# Designing a minibinder against a HicB-like antitoxin domain

The target was a HicB-like antitoxin domain-containing protein from Bacillales: MIKAYTYPVIFALEDTETDEGDFPVYIRIPDLMDAGFSFAASAGNTEDDILAIASDCMKMSLADGLRRDLQAPIASKLDNVDLKRHLSRYDDEDINLKSIAIEWIKTEV

The starting binder had 67 residues: MIEKLAERVKELIKEIMPDPEEVEVKAVKPVKDKDNNEPLIKIIFEVRYPGGRKLRLLYIAPASDLD

A model of the two together, with the target as the first chain:
């Protein structure tokens, strides 16, 4: 049975002046990150449909996690989305943020 | 061991994502979760579709999963 899931997703555009700018839009799904799902992060660029990319990322994360018997978390309210915590979650991250947005993204698994 | 994990995850991506043209491992590195200092493994995949659409997926898992 196909089920639909909707979560708030952080889109963070990195301000880069380097050749590494192929994927300057960082995509983070806080509720999935906090619940221990893999694939809760991705990256894309503004030339692609980044909303569709986020939906694919969410689908991958949920499909993997649910197969591992993780439970899909309850989606956070917008006021509870911690941008700084989730954009710097790993110790190799130093994002030079140009702009940021939060969108509600739906996927079907 | 790390290479085996990356290849297994690549196959999982191909199974779940709709018909990617290519899935490439771009990086494998140890990281730490800043909330709890848990050692993790980060694997960065680039997924490309027909028509040129592409994205990066980050596989994040406990480093103990390498066992």

The site had three parts. The binder's first helix covered target Phe39 and Met60, near Arg67. Its third strand paired with the target backbone around Ala41 and Ala43. Its first strand and the following loop met target Arg85 and Arg89 to Asp92.

All structures and binding effects described here were predicted by computation, not measured. Each variant was built on, and compared with, the best design so far, called the reference. Mutations and residues are the binder's unless assigned to the target.

## The paired strand and its surroundings

Variant 1, L55M/R56E, changed the third strand, where Leu55 touched target Ile53 and Arg56 lay against target Phe23 while pairing with the Ala43 backbone. It was computed to be favorable and became the reference. Met55 also reached target Asp56 and Cys57, and Glu56 added a hydrogen bond involving backbone with target Ser42. A closer fit along the strand may have helped, though neither mutation was tested alone.

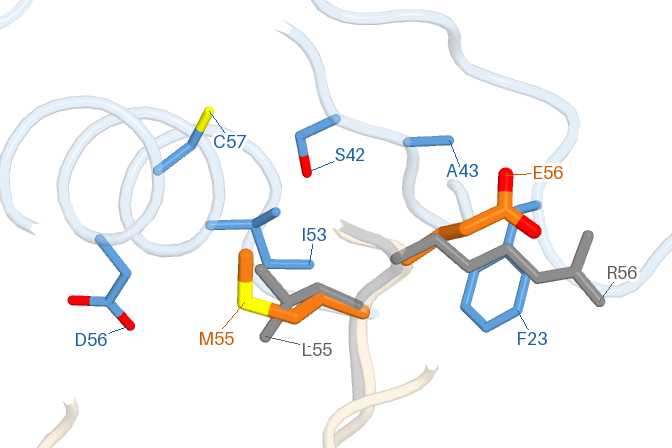
L55M/R56E near target Phe23, Ser42, Ile53 and Cys57, with old side chains gray, new ones orange and target residues blue. Throughout, dashed lines are the polar contacts of just the one model drawn; a bond that most other predictions lack is treated as absent in the text.

In variant 2, D35Q/K42M/E56D, Asp35 had formed salt bridges with target Arg85 and Arg89, Lys42 had bridged to target Asp92, and Glu56 had touched target Phe23. The result was a predicted loss. Neutral Gln35 and Met42 could not keep the salt bridges, and the shorter Asp56 missed target Phe23. Any of these could have contributed.

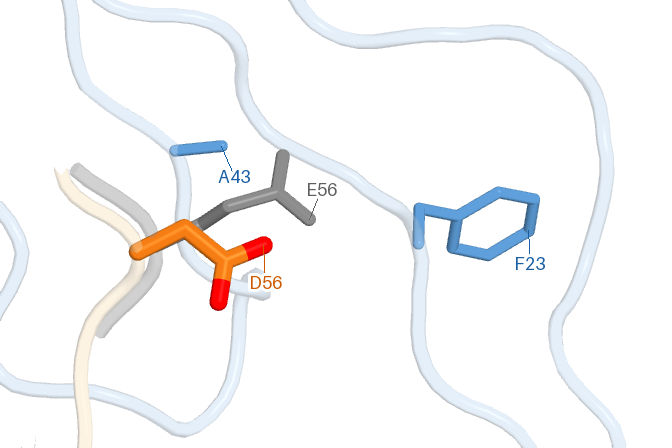
E56D beside target Phe23 and Ala43.

## The helix and the loop after the first strand

Variant 3 was L12V/E15Q/K34Y/D65E. Leu12 had rested on target Met60 and Asp64, Glu15 had paired with target Arg67, and Lys34 had contacted target Ser88 to Asp91; Asp65 had no steady partner. The variant was inferior by the score. Val12 only grazed the target, Gln15 made a hydrogen bond in place of the salt bridge, and Tyr34 touched only target Arg89. These losses apparently outweighed a new salt bridge from Glu65 to target Arg68.

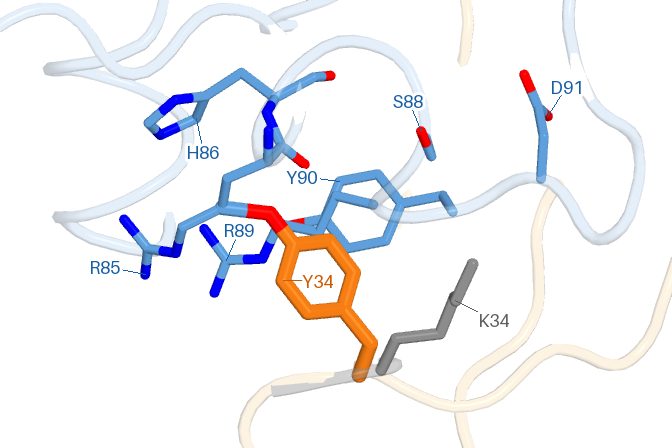
K34Y with target Ser88, Arg89, Tyr90 and Asp91.

Variant 4, I16V/R53K, altered Ile16, which touched target Met60, Ala63 and Arg67, and Arg53, which paired with target Asp56. Predicted binding was essentially unchanged, so the reference stood. Val16 lost contact with target Arg67 and Lys53 lost the salt bridge, suggesting that neither interaction was essential.

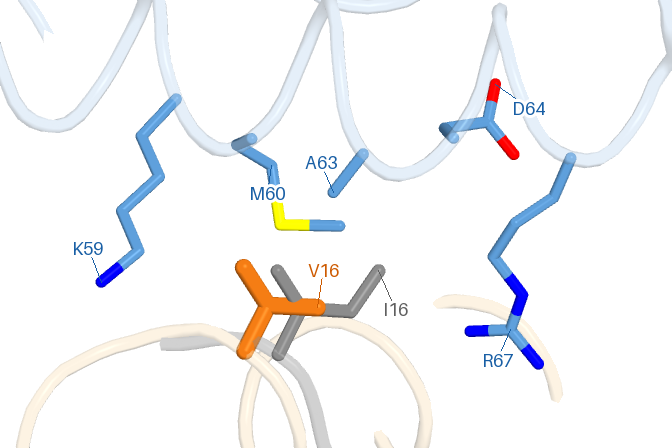
I16V near target Met60, Ala63 and Arg67.

Variant 5 combined V31I/K32R/E56R. Val31 had lain on target Tyr90 and Asp92, Lys32 on target Asp91, and Glu56 on target Phe23 and Ala43. It was computed to be neutral and was not kept. Those contacts all survived, including the backbone pairing at 56, which suggests that charge there mattered little.

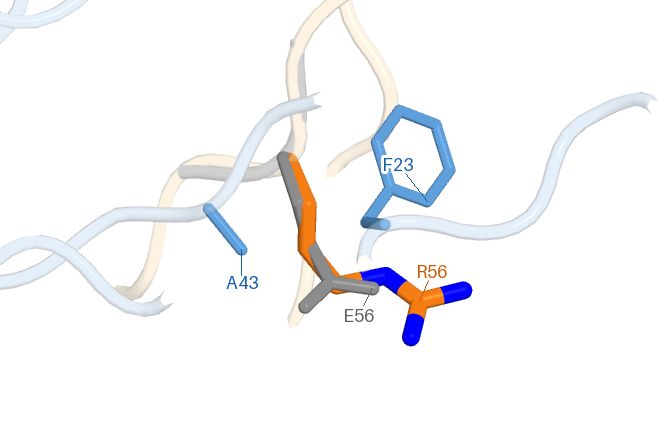
E56R beside target Phe23 and Ala43.

Variant 6, L12E/V31I/R53K, revisited Leu12 on target Met60 and Asp64, Val31 on target Tyr90 and Asp92, and Arg53 opposite target Asp56. A predicted gain made it the reference. Glu12 kept the packing and formed a salt bridge with target Arg67, despite the like charge of Asp64 nearby. Ile31 retained only target Tyr90, and Lys53 made little contact. The other two mutations had appeared in neutral variants, so Glu12 was a plausible contributor, although its salt bridge did not persist in later models.

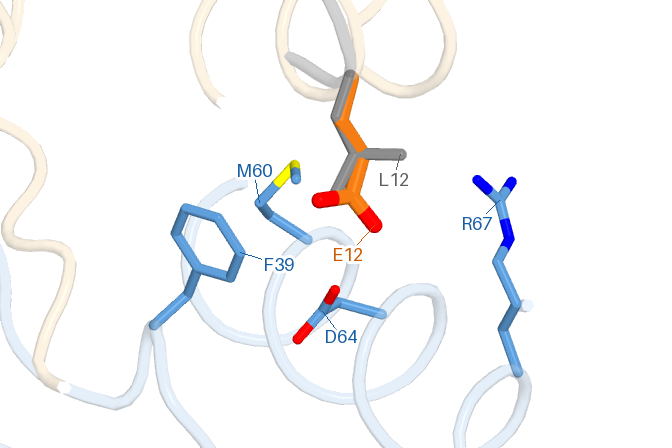
L12E among target Phe39, Met60, Asp64 and Arg67.

In variant 7, M1S/I16V/M17L/D65E, Ile16 had touched target Met60 and Ala63, and Met17 target Asp56 and Met60; Met1 and Asp65 had no steady contacts. This design was superior by the score and was carried forward. Val16 added target Lys59, Leu17 preserved the existing packing, and Ser1 remained free. Glu65, longer than aspartate, reached target Arg68. That salt bridge and the adjusted packing may both have helped.

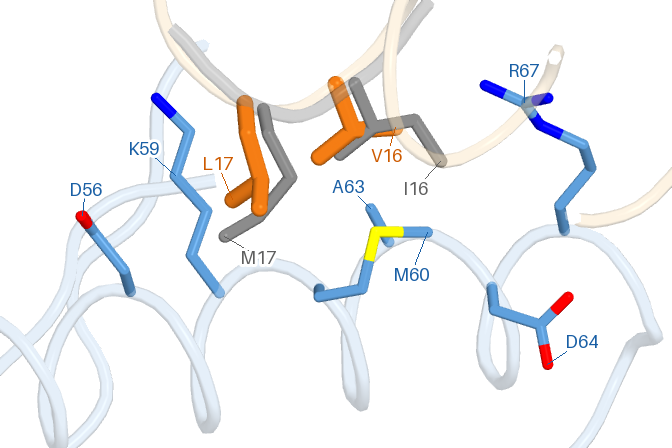
I16V/M17L near target Asp56, Lys59, Met60 and Ala63.

Variant 8, I31V/K34M, replaced Ile31, which sat on target Tyr90, and Lys34, which hydrogen-bonded to the backbone of target Arg89 and Asp91. It was computed to be strongly unfavorable. Neither new residue held a steady contact, and Asp33 and Asp35 lost packing against the target's arginines. Valine had served at 31 in earlier references, so suspicion fell mainly on Met34, whose side chain lacked lysine's charge and hydrogen-bond donor.

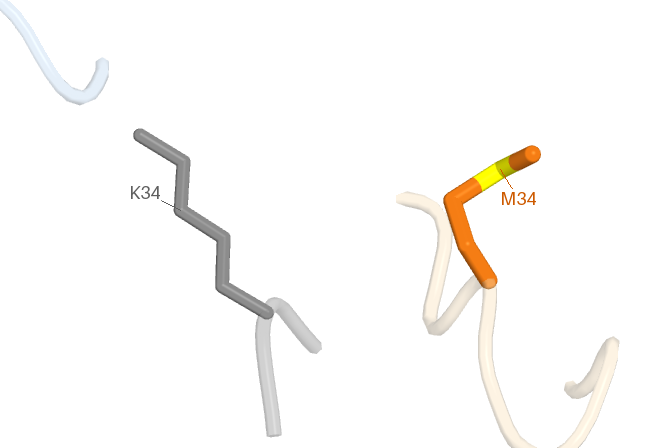
K34M, with the old binder laid onto the new pose and no target residue close enough to draw.

## The helix and third strand around target Phe39

Variant 9 was E15L/E46M/L58F/Y59A. Glu15 had paired with target Arg67, Glu46 had touched target Phe23, Leu58 target Ala41, and Tyr59 target Ser38 and Phe39. A large predicted loss followed. Met46 and Phe58 kept their packing, but Leu15 made no steady contact, Ala59 touched only target Phe39, and the Glu65 salt bridge disappeared. Losing charge pairs and an aromatic ring together probably accounted for the drop.

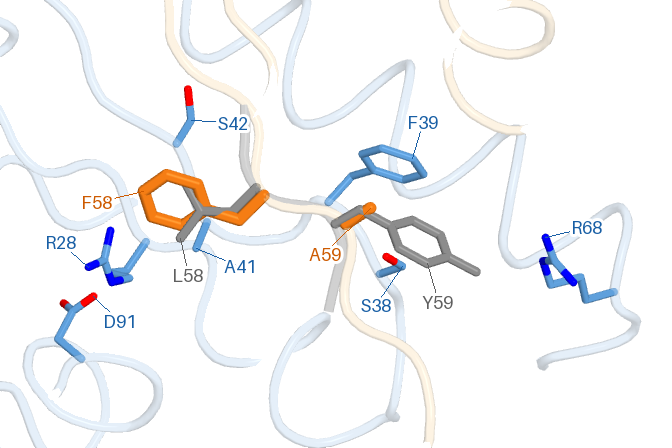
L58F/Y59A near target Ser38, Phe39, Ala41 and Ser42.

Variant 10 introduced E12Y/K54L/L57M/I60L. Glu12 had rested on target Met60 and Asp64, Lys54 on target Asp22 and Phe23, Leu57 on target Phe39, Cys57 and Met60, and Ile60 against target Ser38 and Tyr90. The variant was far inferior by the score. Leu60 kept its contacts, and Tyr12 added target Ala63 and Arg67, perhaps crowding out the Glu15 salt bridge, which vanished. Leu54 gave up the salt bridge to target Asp22, and Met57 lost target Cys57.

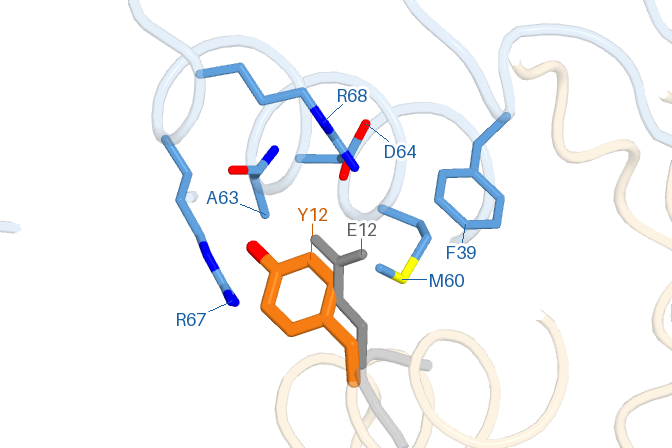
E12Y near target Met60, Ala63, Asp64 and Arg67.

In variant 11, I13D/V16W/D35Q, Ile13 had covered target Phe39 and Met60, Val16 had touched target Lys59, Met60 and Ala63, and Asp35 had paired with target Arg85 and Arg89. The combination was computed to be highly unfavorable. No reliable binding pose emerged, leaving only chemical inference: it put a charge on a hydrophobic patch, enlarged a compact residue and neutralized a salt-bridging one.

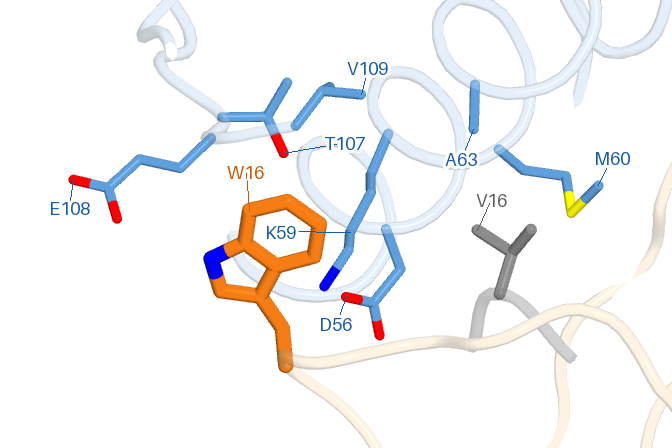
V16W laid onto the earlier design's pose, near target Lys59, Met60 and Ala63.

Variant 12, E12Y/K54E/Y59F/A61S, changed Glu12 on target Met60 and Asp64, Lys54 on target Asp22 and Phe23, Tyr59 on target Ser38 and Phe39, and Ala61, which grazed target Ser38. The predicted loss was large. Phe59 preserved the packing, while Ser61 had no steady partner. Tyr12 hydrogen-bonded to target Arg67, and the Glu15 salt bridge again disappeared. Glu54 left target Asp22, as expected for like charges. The lost ion pairs were a likely cost.

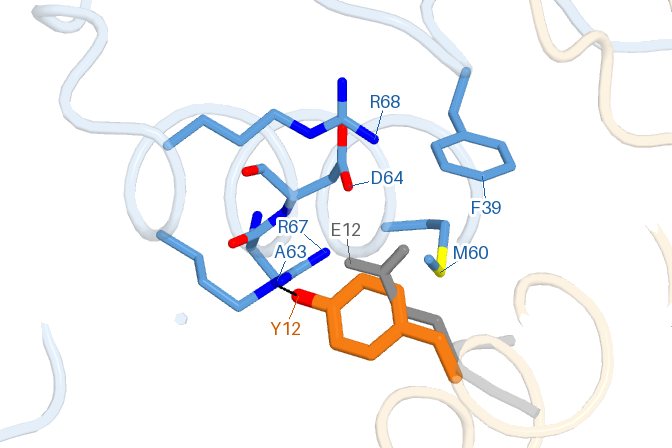
E12Y beside target Met60, Asp64 and Arg67.

Variant 13 was E15V/V16Y/K53W/K54A. Glu15 and Lys54 had paired with target Arg67 and Asp22, respectively; Val16 had touched target Lys59, Met60 and Ala63, and Lys53 target Asp48. It proved inferior by the score. Both salt bridges were gone, Tyr16 lost target Lys59, and Trp53 shifted to target Ile53. The added aromatic surface apparently did not compensate.

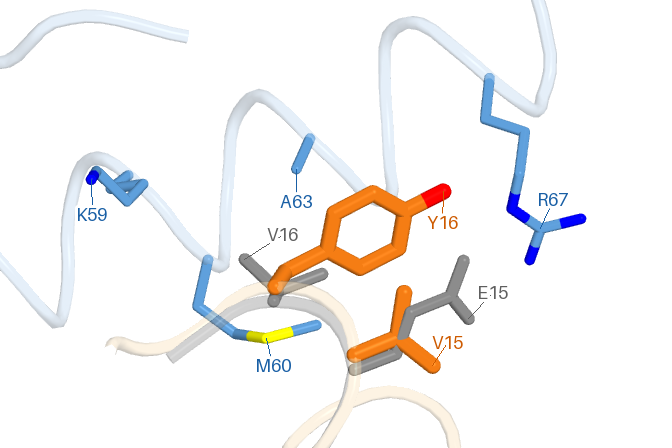
E15V/V16Y near target Lys59, Met60, Ala63 and Arg67.

Variant 14, E12Y/E22S/L58I/Y59L, replaced Glu12 on target Met60 and Asp64, the noncontacting Glu22, Leu58 on target Ala41, and Tyr59 on target Ser38 and Phe39. It gave a large predicted loss. The binder adopted a different pose, with Ile58 pairing with target Ile100 and Ile102, Leu59 touching target Leu78 and Ile102, and Tyr12 unengaged. The mutations may have jointly weakened the original fit.

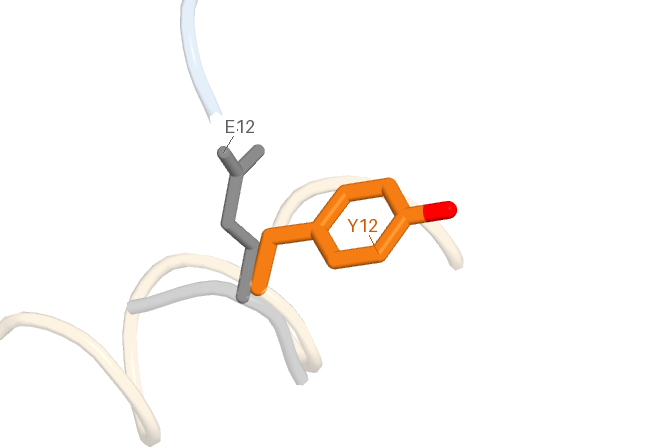
E12Y, with the old binder laid onto the new pose and no target residue within drawing range.

In variant 15, I13Y/E56Q/L58Q/I60V, Ile13 had covered target Phe39 and Met60, while Glu56, Leu58 and Ile60 had hydrogen-bonded to target Ala43, Ala41 and Ser38, respectively. The variant was computed to be very unfavorable. The strand contacts held, but Tyr13 lost target Phe39, and Glu12 and Leu17 came off target Met60. The larger ring may have pried the helix away.

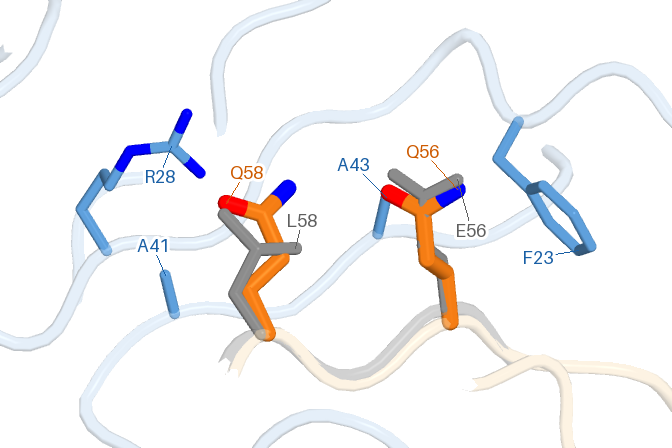
E56Q/L58Q near target Phe23, Ala41 and Ala43.

## The flanks of the interface

Variant 16, K53Q/M55F/E56R, altered Lys53 on target Asp48, Met55 on target Ile53, Asp56 and Cys57, and Glu56 on target Phe23 and Ala43. The score was about level, and the reference was retained. Gln53 gained a hydrogen bond to the target Asp49 backbone, Phe55 touched only target Ile53, and Arg56 kept the strand pairing. Lys54 lost its salt bridge, so that pair was apparently dispensable here.

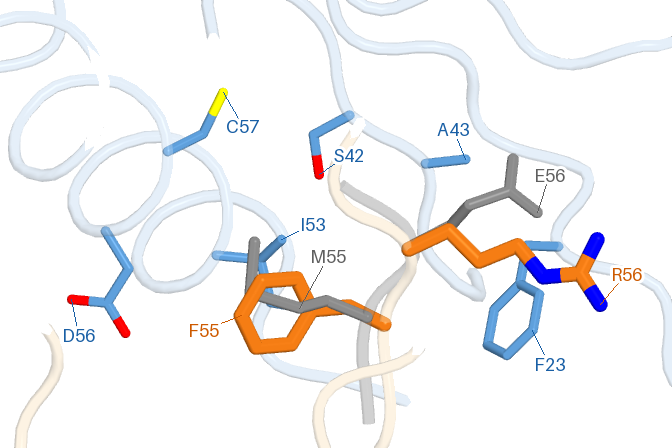
M55F/E56R with target Phe23, Ala43, Ile53 and Cys57.

Variant 17 was L17F/D35E/E56R/L58I. Leu17 had touched target Asp56 and Met60, Asp35 had paired with target Arg85 and Arg89, and Glu56 and Leu58 had paired with target Ala43 and Ala41. It was much inferior by the score. Most contacts survived, although Arg56 lost its backbone pairing and Lys42 its hydrogen bond to target Tyr90. These changes did not clearly explain so large a drop.

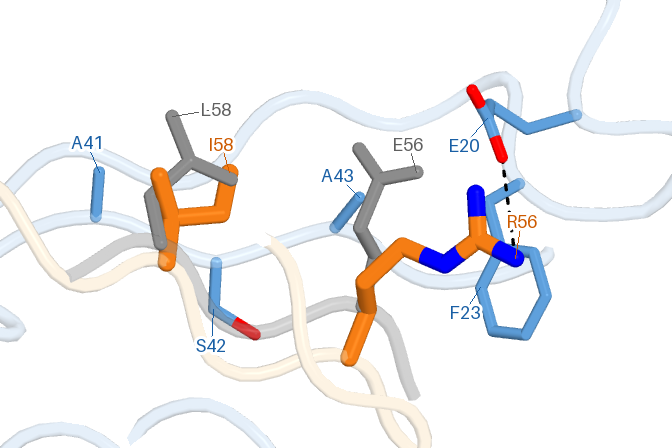
E56R/L58I beside target Phe23, Ala41, Ser42 and Ala43.

Variant 18, I13M/I31M/K32W/D33Y, replaced Ile13 on target Phe39 and Met60, Ile31 on target Tyr90, Lys32, which grazed target Arg89, and Asp33, which formed a salt bridge with it. The outcome was a large predicted loss. Met13 kept its contacts, but Met31 left target Tyr90, Trp32 found no partner, and Tyr33 touched target Arg89 without the charge pair. Lys34 also let go of that arginine, suggesting that the loop had loosened.

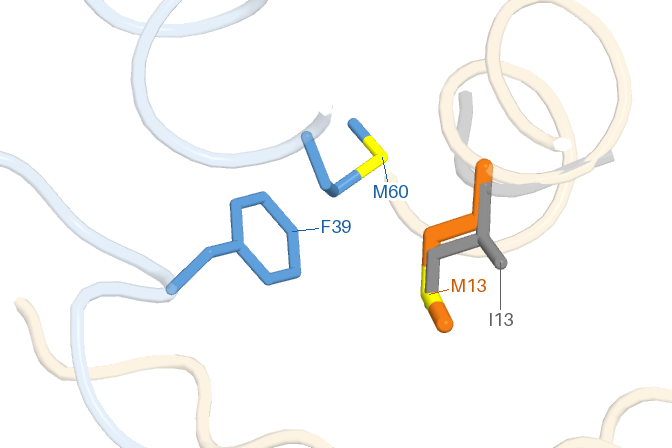
I13M against target Phe39 and Met60.

## What the predictions favor

The best design overall was variant 7, carrying M1S/L12E/I16V/M17L/V31I/R53K/L55M/R56E/D65E. It was far superior to the start by the score, with a confidently modelled interface.

Its sequence was: SIEKLAERVKEEIKEVLPDPEEVEVKAVKPIKDKDNNEPLIKIIFEVRYPGGKKMELLYIAPASELD

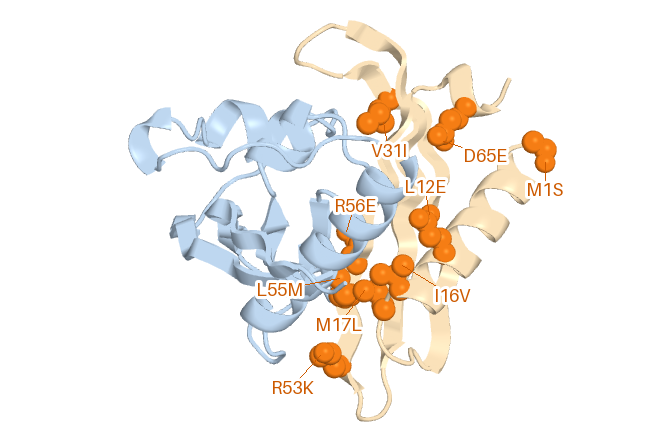
The final complex, with the target pale blue, the binder pale orange and side chains that differ from the start as orange spheres.

Because mutations came in groups, preferences at single positions remained inferences. The predictions favored aliphatic residues over target Phe39 and Met60, supplied by Val9, Ile13, Val16, Leu17 and Leu57, with an aromatic ring at 59. They favored intact strand pairing through 56 and 58, while 53, 55 and 56 accepted varied side chains, including either charge at 56.

Around this core, they favored acids facing the target's arginines: Glu15 for Arg67, Glu65 for Arg68, and Asp33 and Asp35 for Arg89 and Arg85. Glutamate also suited 12, as did isoleucine or valine at 31 and lysine at 34 and 54. The changes to avoid, all found only in variants with predicted losses, were tyrosine at 12, aspartate or tyrosine at 13, large aromatics at 16, and removal of the charge at 15, 33, 34, 35 or 54.